# Mutating a minibinder against an Asgard Longin domain protein

The target is the FUZ/MON1/HPS1 first Longin domain-containing protein from the Asgard group.

Target sequence: MADDVLILKTSGVPLFAKCYGGQTCKNHPDHALQSGFLAALFSFSKEAFSSNGVKSVIFEDFKLDFKVDEENDLIVVLTNPLEEDERKIKKQLSDTHKTFVEKYHPIINSFVYNTNLFADFDQDLVKLNVVSNNAKKDLPLEKIPFWKKIFVRKK

Starting minibinder: SNHIYMNAEPLKKVLKLFKPIFLKYSDEEKRSSIEGLKKMAENRKDPEMKQVYLDAAEEMEAEL

In silico complex, binder last:
Amino acid sequence: MADDVLILKTSGVPLFAKCYGGQTCKNHPDHALQSGFLAALFSFSKEAFSSNGVKSVIFEDFKLDFKVDEENDLIVVLTNPLEEDERKIKKQLSDTHKTFVEKYHPIINSFVYNTNLFADFDQDLVKLNVVSNNAKKDLPLEKIPFWKKIFVRKK
Amino acid sequence: SNHIYMNAEPLKKVLKLFKPIFLKYSDEEKRSSIEGLKKMAENRKDPEMKQVYLDAAEEMEAEL
């Protein structure tokens, strides 16, 4: 199951961004850092990746798995545990991408991006089994800052 | 062929590409991004990786 799902334009503009794996994404200012870093990463990776297939960037403790749709200038990104099965990820990326484009085709290429236009996509992600049912609920941001959870692990 | 391991060298290159994007951010977004880079550094086990994030944060802090 994916911990995070992000769908953005190749320019770096996010269309959909949701955290399903816990508290790690709740203190976005990280929207700017996350979006800018991913746009930079995409620019870097265009030269490094061969065509076709699931593209992955592997960090010490997680991986980003992504699919690029150059026709619509979209990037679909899943954040996964390092051990997640590549065939499962490939299917999840394909199903997520196809469902998003089919549902939102009239507006994904417009210049007007209202994040509310994509807000109900998390229901589709659950139906596609990309994220778990427990991940439907975002935790309130004001309850637990991301950095506090990283430092408080005794008990 | 379709896997990039994000070690220190590729990370330096990605952060160089990130800087022009960062420079167009609002002041709030810039400060949040710098804090985020420092946070990513804190979470690294590899001292070389930690230093790459800290160097980037320092470089971007100089642009405030």

All structures and binding outcomes here are computational predictions, and none has been measured.

## Helix 2 and the binder's loops

The first candidate, K39V+R44E, leaves predicted affinity about level with the starting design, which remains the baseline. In binder helix 2, K39 rests against target F146 and I150, whereas valine only grazes target R153. In the following loop, R44 forms salt bridges with target E60 and D61, which glutamate cannot keep. Neither set of contacts appears essential.

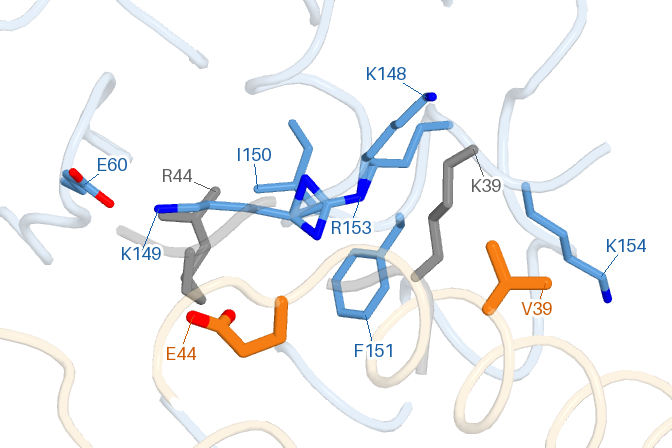
K39V+R44E, with old side chains in gray, new ones in orange and target residues, including E60, I150 and R153, in blue. In every panel, a dashed line is a polar contact in that particular model; some don't hold up in repeat predictions, and the text doesn't count them.

E29W+R44D is predicted to destabilize the complex severely. In the baseline, E29 of binder helix 2 lies against target A32, and R44 pairs with the target's acidic loop. The candidate cannot be placed reliably, so its contacts are unknown. An acid at position 44 is tolerated in the first candidate, making the bulky tryptophan a suspect, though neither mutation is tested alone.

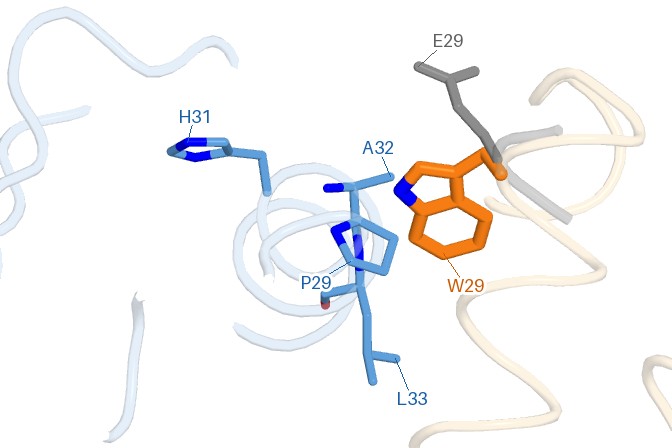
E29W laid onto the baseline pose, near target P29, H31, A32 and L33.

With M6Y+K39L, predicted affinity decreases sharply. Binder M6, just past the strand, nestles against target V57 and F59 and shares a backbone hydrogen bond with target I58, while K39 meets target F146 and I150. No dependable binding mode emerges after the change. A rigid ring may fit poorly where flexible methionine sits, but the paired mutations leave the cause open.

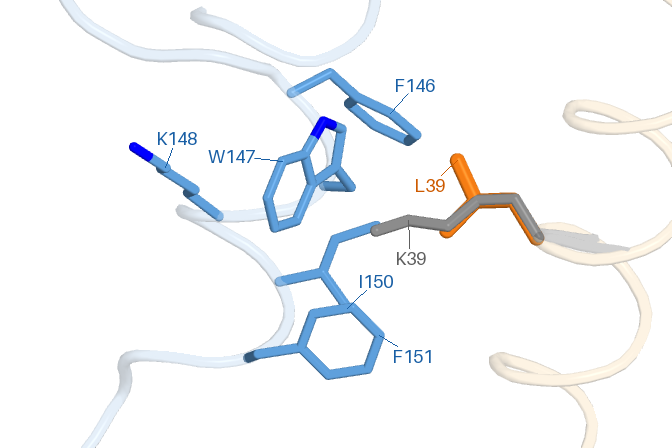
K39L superimposed on the baseline pose, beside target F146, W147, I150 and F151.

## Helix 1 and the paired strand

F18Y is expected neither to help nor to hurt. In binder helix 1, F18 covers target L33 and G36. Tyrosine keeps these contacts and also reaches target F37. Glycine's lack of a side chain probably leaves room for either ring, with no evident benefit from the hydroxyl, and the baseline keeps phenylalanine.

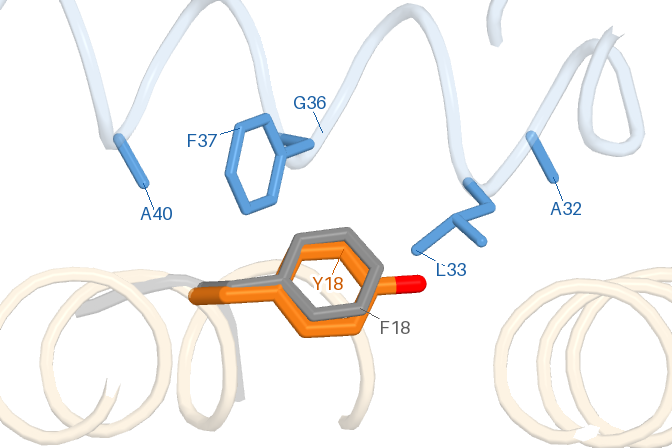
F18Y with target A32, L33, G36, F37 and A40.

K13V+K39L makes little difference to predicted affinity and is set aside. K13 in binder helix 1 leans on target F44, a contact the shorter valine loses. L39 gives up target F146 and I150 and merely brushes target K26 through P29, while binder M40 gains contact with P29. Both lysines seem replaceable.

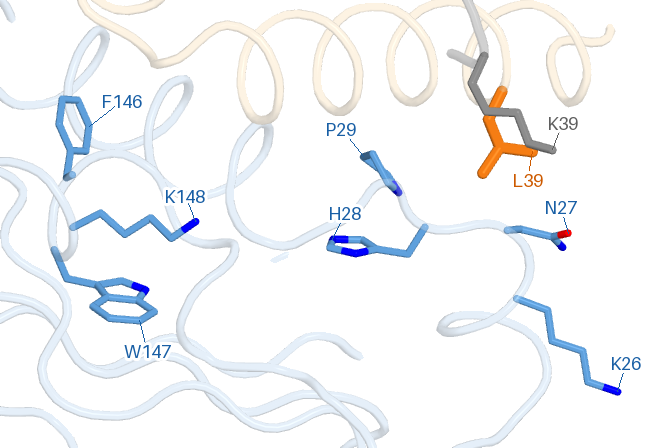
K39L among target K26, N27, H28, P29 and F146.

Predicted affinity holds roughly steady with I4Y, which is not adopted. I4 sits in the binder's strand, hydrogen bonding through its backbone to target S56 and I58 while its side chain meets target F44, S45 and F49. Tyrosine retains all of this except S45. Elsewhere, binder M40 gains target F62 and binder H3 loses target I58. The site apparently accepts an aromatic ring as well as an aliphatic chain.

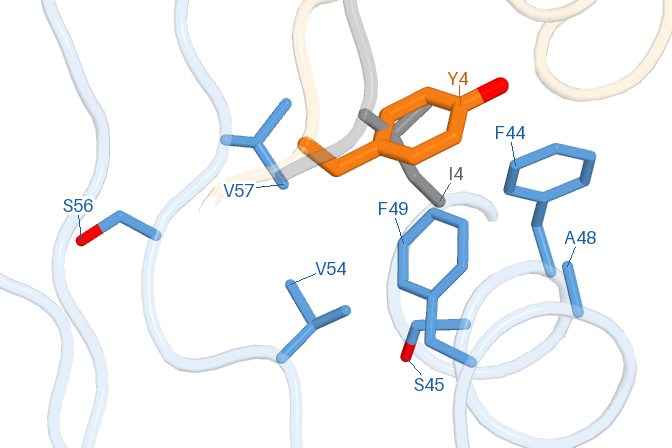
I4Y beside target F44, S45, F49, V54 and V57.

## The flanks of helix 2 and the strand's side chains

N43Q has no appreciable effect on the predicted stability of the complex. N43, in binder helix 2, makes no lasting contact with the target, while the longer glutamine touches target N27 and hydrogen bonds to it. Such a bond may do little more than replace one with water. The baseline is unchanged.

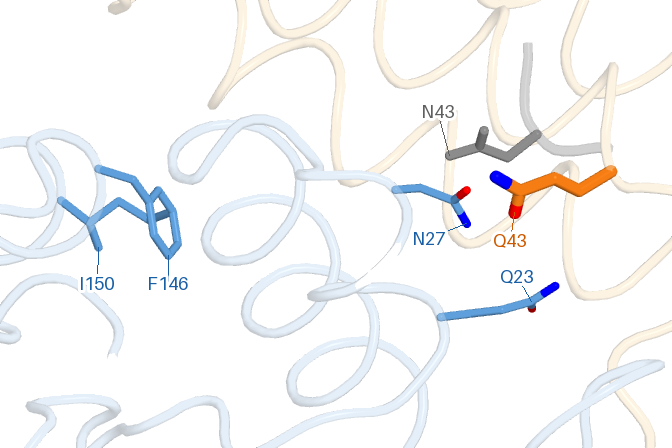
N43Q with target Q23, N27, F146 and I150.

Y25T+K39E is expected to hurt. Y25, in the loop after binder helix 1, lies against target A32 and hydrogen bonds to its backbone, and threonine does neither. E39 trades target F146 and I150 for a glancing approach to N27 and H28. The binder also shifts, and its S33 leaves target L33. Losing the tyrosine could loosen this region, but the charge reversal may contribute too.

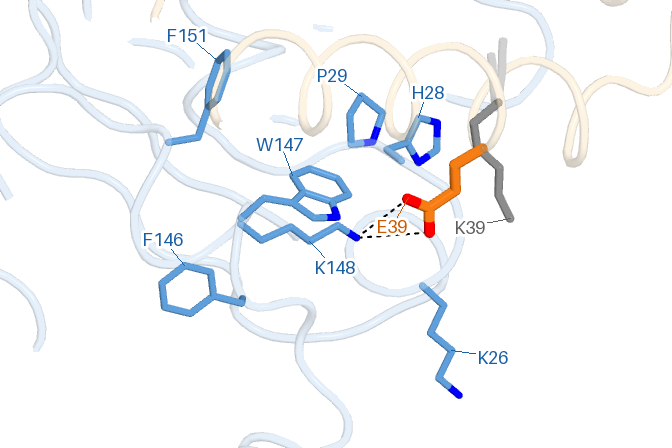
K39E near target K26, H28, P29 and F146.

I4V is predicted to destabilize the complex. The binder's strand keeps its backbone bonds to target S56 and I58, and valine still meets target F44, but it exchanges target S45 and F49 for V54. Since tyrosine is tolerated here and also reaches F49, the site probably needs a side chain long enough to span the target's phenylalanines.

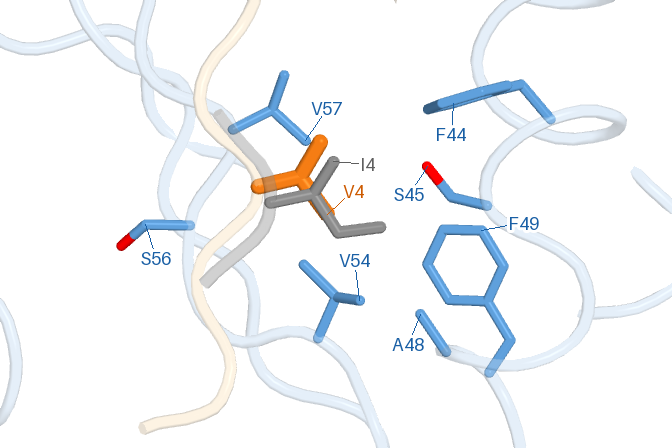
I4V with target F44, S45, F49 and V54.

Predicted affinity decreases with M6W+L37F. Binder W6 keeps methionine's contacts with target V57, I58 and F59, and the new phenylalanine in helix 2 keeps leucine's contact with target L33. Each ring also reaches the target's own F37, and binder I4 gains target V57. However, binder E29 leaves target A32, and binder R44 loses its salt bridges. The added bulk may disturb the fit, although neither mutation can be singled out.

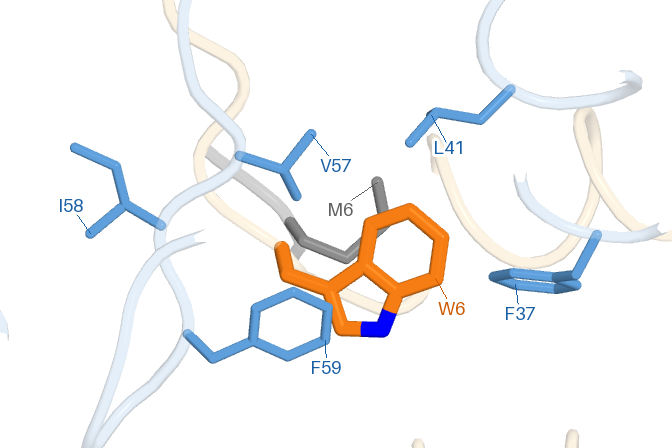
M6W against target F37, L41, V57, I58 and F59.

## Helix 3 and the hydrophobic face

E58K is predicted to stabilize the complex and becomes part of the baseline. Position 58 lies in binder helix 3, where neither glutamate nor lysine steadily contacts the target. At the other end of the chain, binder N2 gains target V54, I4 gains target V57, and H3 loses target I58. Reversing the charge could alter the binder's internal interactions or its long-range electrostatics, but direct contacts do not explain the gain.

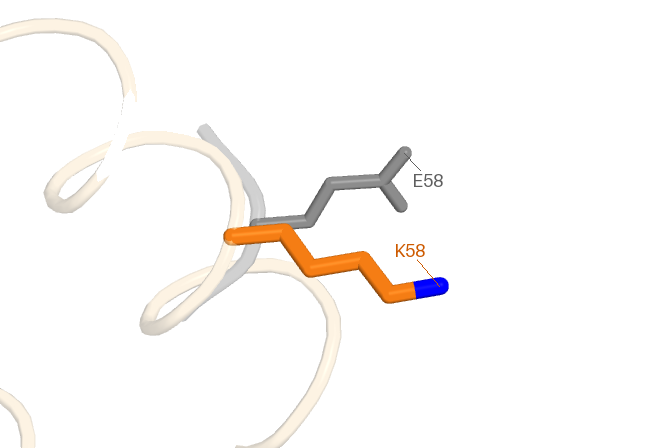
E58K, with no target residue close enough to be drawn.

On this new baseline, I4K is expected to hurt badly. Binder I4 now sits among target F44, S45, F49, V54 and V57, while the lysine candidate has no trustworthy placement. Lysine has length, but burying its charge in such a hydrophobic patch is probably costly. Together with valine and tyrosine, it suggests that the position needs both reach and a largely nonpolar surface.

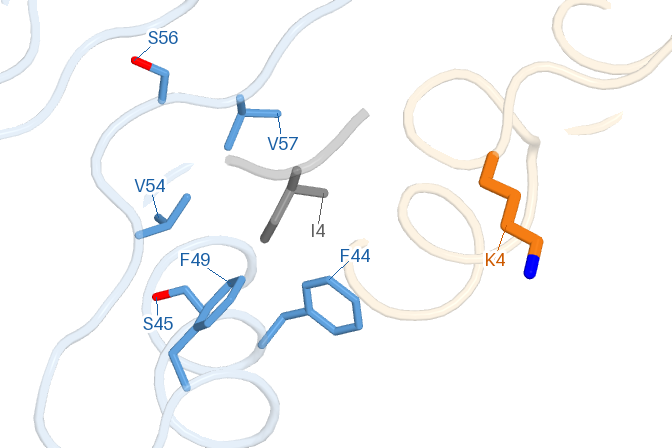
I4K laid onto the baseline pose, among target F44, S45, F49, V54 and V57.

I21Y+S33F brings a large decrease in predicted affinity. In the baseline, I21 of binder helix 1 sits over target G36, and S33 of helix 2 touches target L33. Afterwards the binder is displaced: its Y21 meets target K154 and its F33 has no stable partner. Binder N2 loses its hold on target G53, V54 and K55, despite new contacts for binder H3, K39 and M40. One or both rings may be too large for this closely fitting face.

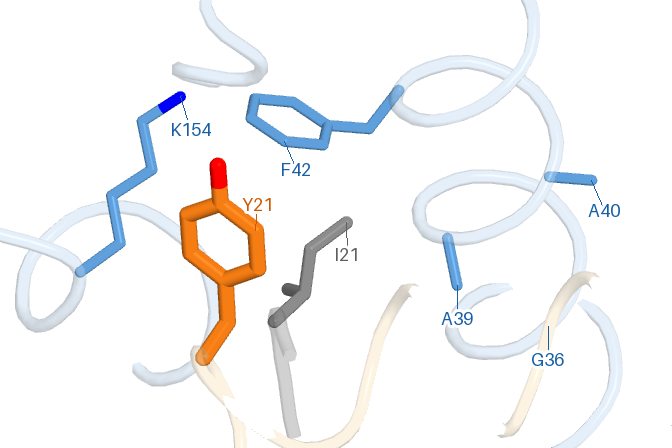
I21Y with target G36, A39, A40, F42 and K154.

M60L+A62G is predicted to destabilize the complex. Both positions belong to binder helix 3 and have no persistent target contact before or after, so the interface offers no explanation. Glycine generally weakens helices, and leucine could alter internal packing, so an effect on the binder's own fold is plausible.

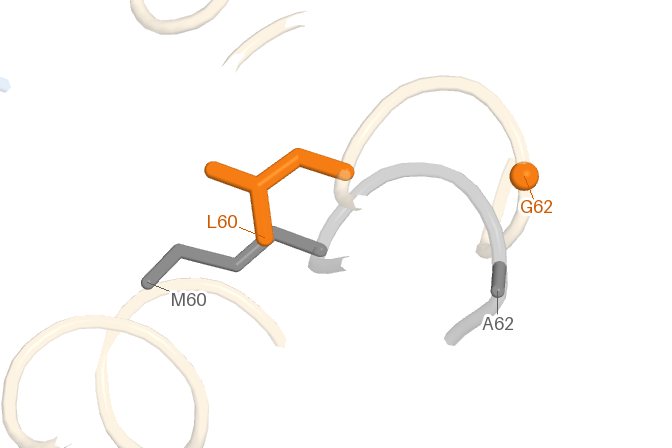
M60L+A62G, with no target residue near enough to show.

## The rim of the interface

Predicted affinity increases with H3Y+S26P, and both mutations join E58K in the baseline. In the binder's strand, H3 touches only target S56, whereas tyrosine also covers target I58 and hydrogen bonds to target E86. In the loop after helix 1, S26 has no regular partner, but proline settles against target F146. Tyrosine's longer reach and proline's rigid, nonpolar ring could each help, and their shares cannot be separated.

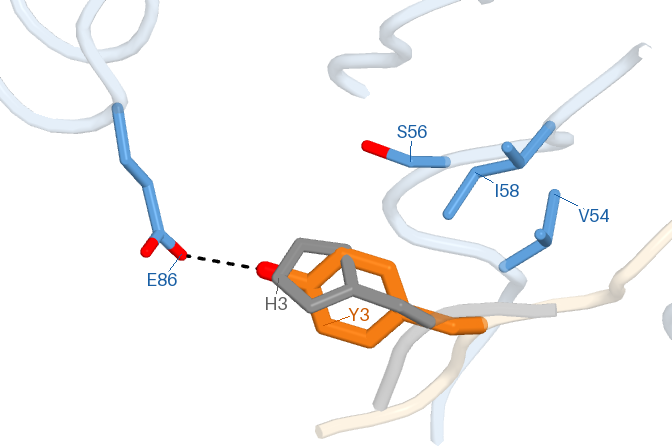
H3Y beside target V54, S56, I58 and E86.

M49L is predicted to destabilize the complex greatly. M49, in binder helix 3, has no sustained contact with the target, while leucine touches target E60. Binder D46 adds a backbone hydrogen bond to E60, and binder N2 loses target V54. These small changes do not account for so large an effect, though branched leucine may pack differently within the binder.

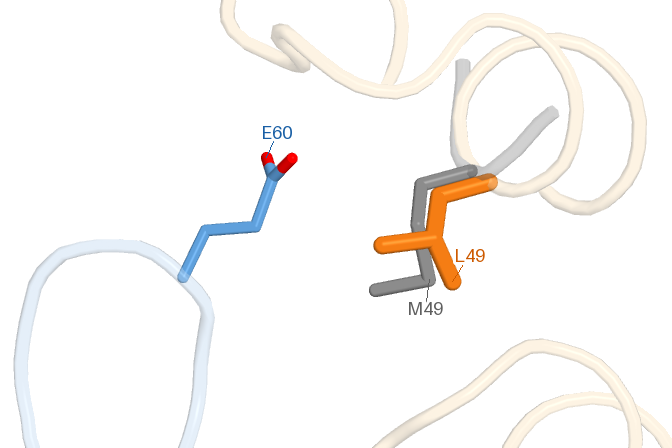
M49L next to target E60.

P26I is expected to hurt considerably. Binder P26 rests on target F146, but with isoleucine the arrangement of the complex becomes uncertain. Earlier baselines dock with serine here and no such contact, so losing it is unlikely to be the whole reason. A bulky, beta-branched residue may not suit the shape of this loop.

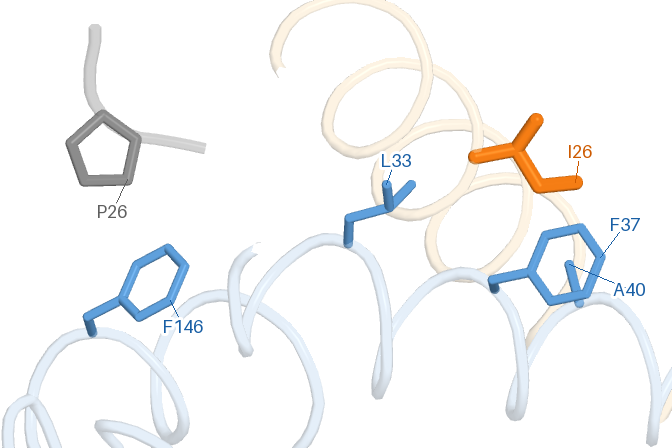
P26I superimposed on the baseline pose, with target L33, F37, A40 and F146.

## The interface as a whole

The best design carries H3Y+S26P+E58K, and its predicted affinity is much higher than that of the starting minibinder.

Final sequence: SNYIYMNAEPLKKVLKLFKPIFLKYPDEEKRSSIEGLKKMAENRKDPEMKQVYLDAAKEMEAEL

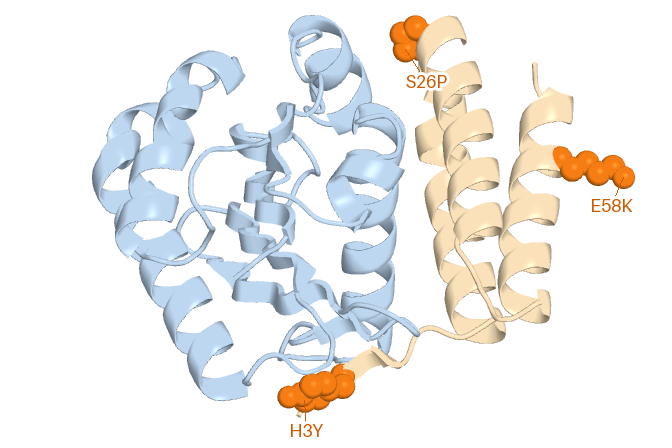
The whole final complex, with the target in pale blue, the binder in pale orange and the side chains of H3Y+S26P+E58K as orange spheres.

The predictions favor a binder that pairs a strand with target S56 through I58 and lays a hydrophobic helix along target L33 through F44. Binder position 4 needs a sizeable, mostly nonpolar side chain that reaches target F44 and F49, as isoleucine and tyrosine do. Methionine at position 6 suits target V57 and F59. In helix 1, binder P10, L11, V14, L15 and L17 cover the surface around target F37, A40 and F44, although no candidate tests them. Phenylalanine or tyrosine at position 18 and isoleucine at 21 fit over target G36.

At the rim, the favored combination has binder Y3 reaching target E86, Y25 bonding to the backbone of target A32, and P26 against target F146. Away from the interface, lysine is preferred to glutamate at binder position 58. The contacts made by binder K13, K39 and R44 appear dispensable.

The predictions argue against valine or lysine at binder position 4, isoleucine at 26, leucine at 49, and the pairs Y25T+K39E and M60L+A62G. Candidates with new aromatic rings at 6, 21, 29, 33 or 37 also fare poorly, though each carries a second mutation. Overall, the modelled target favors a well-fitted hydrophobic face and an intact strand pairing over extra bulk or additional contacts alone.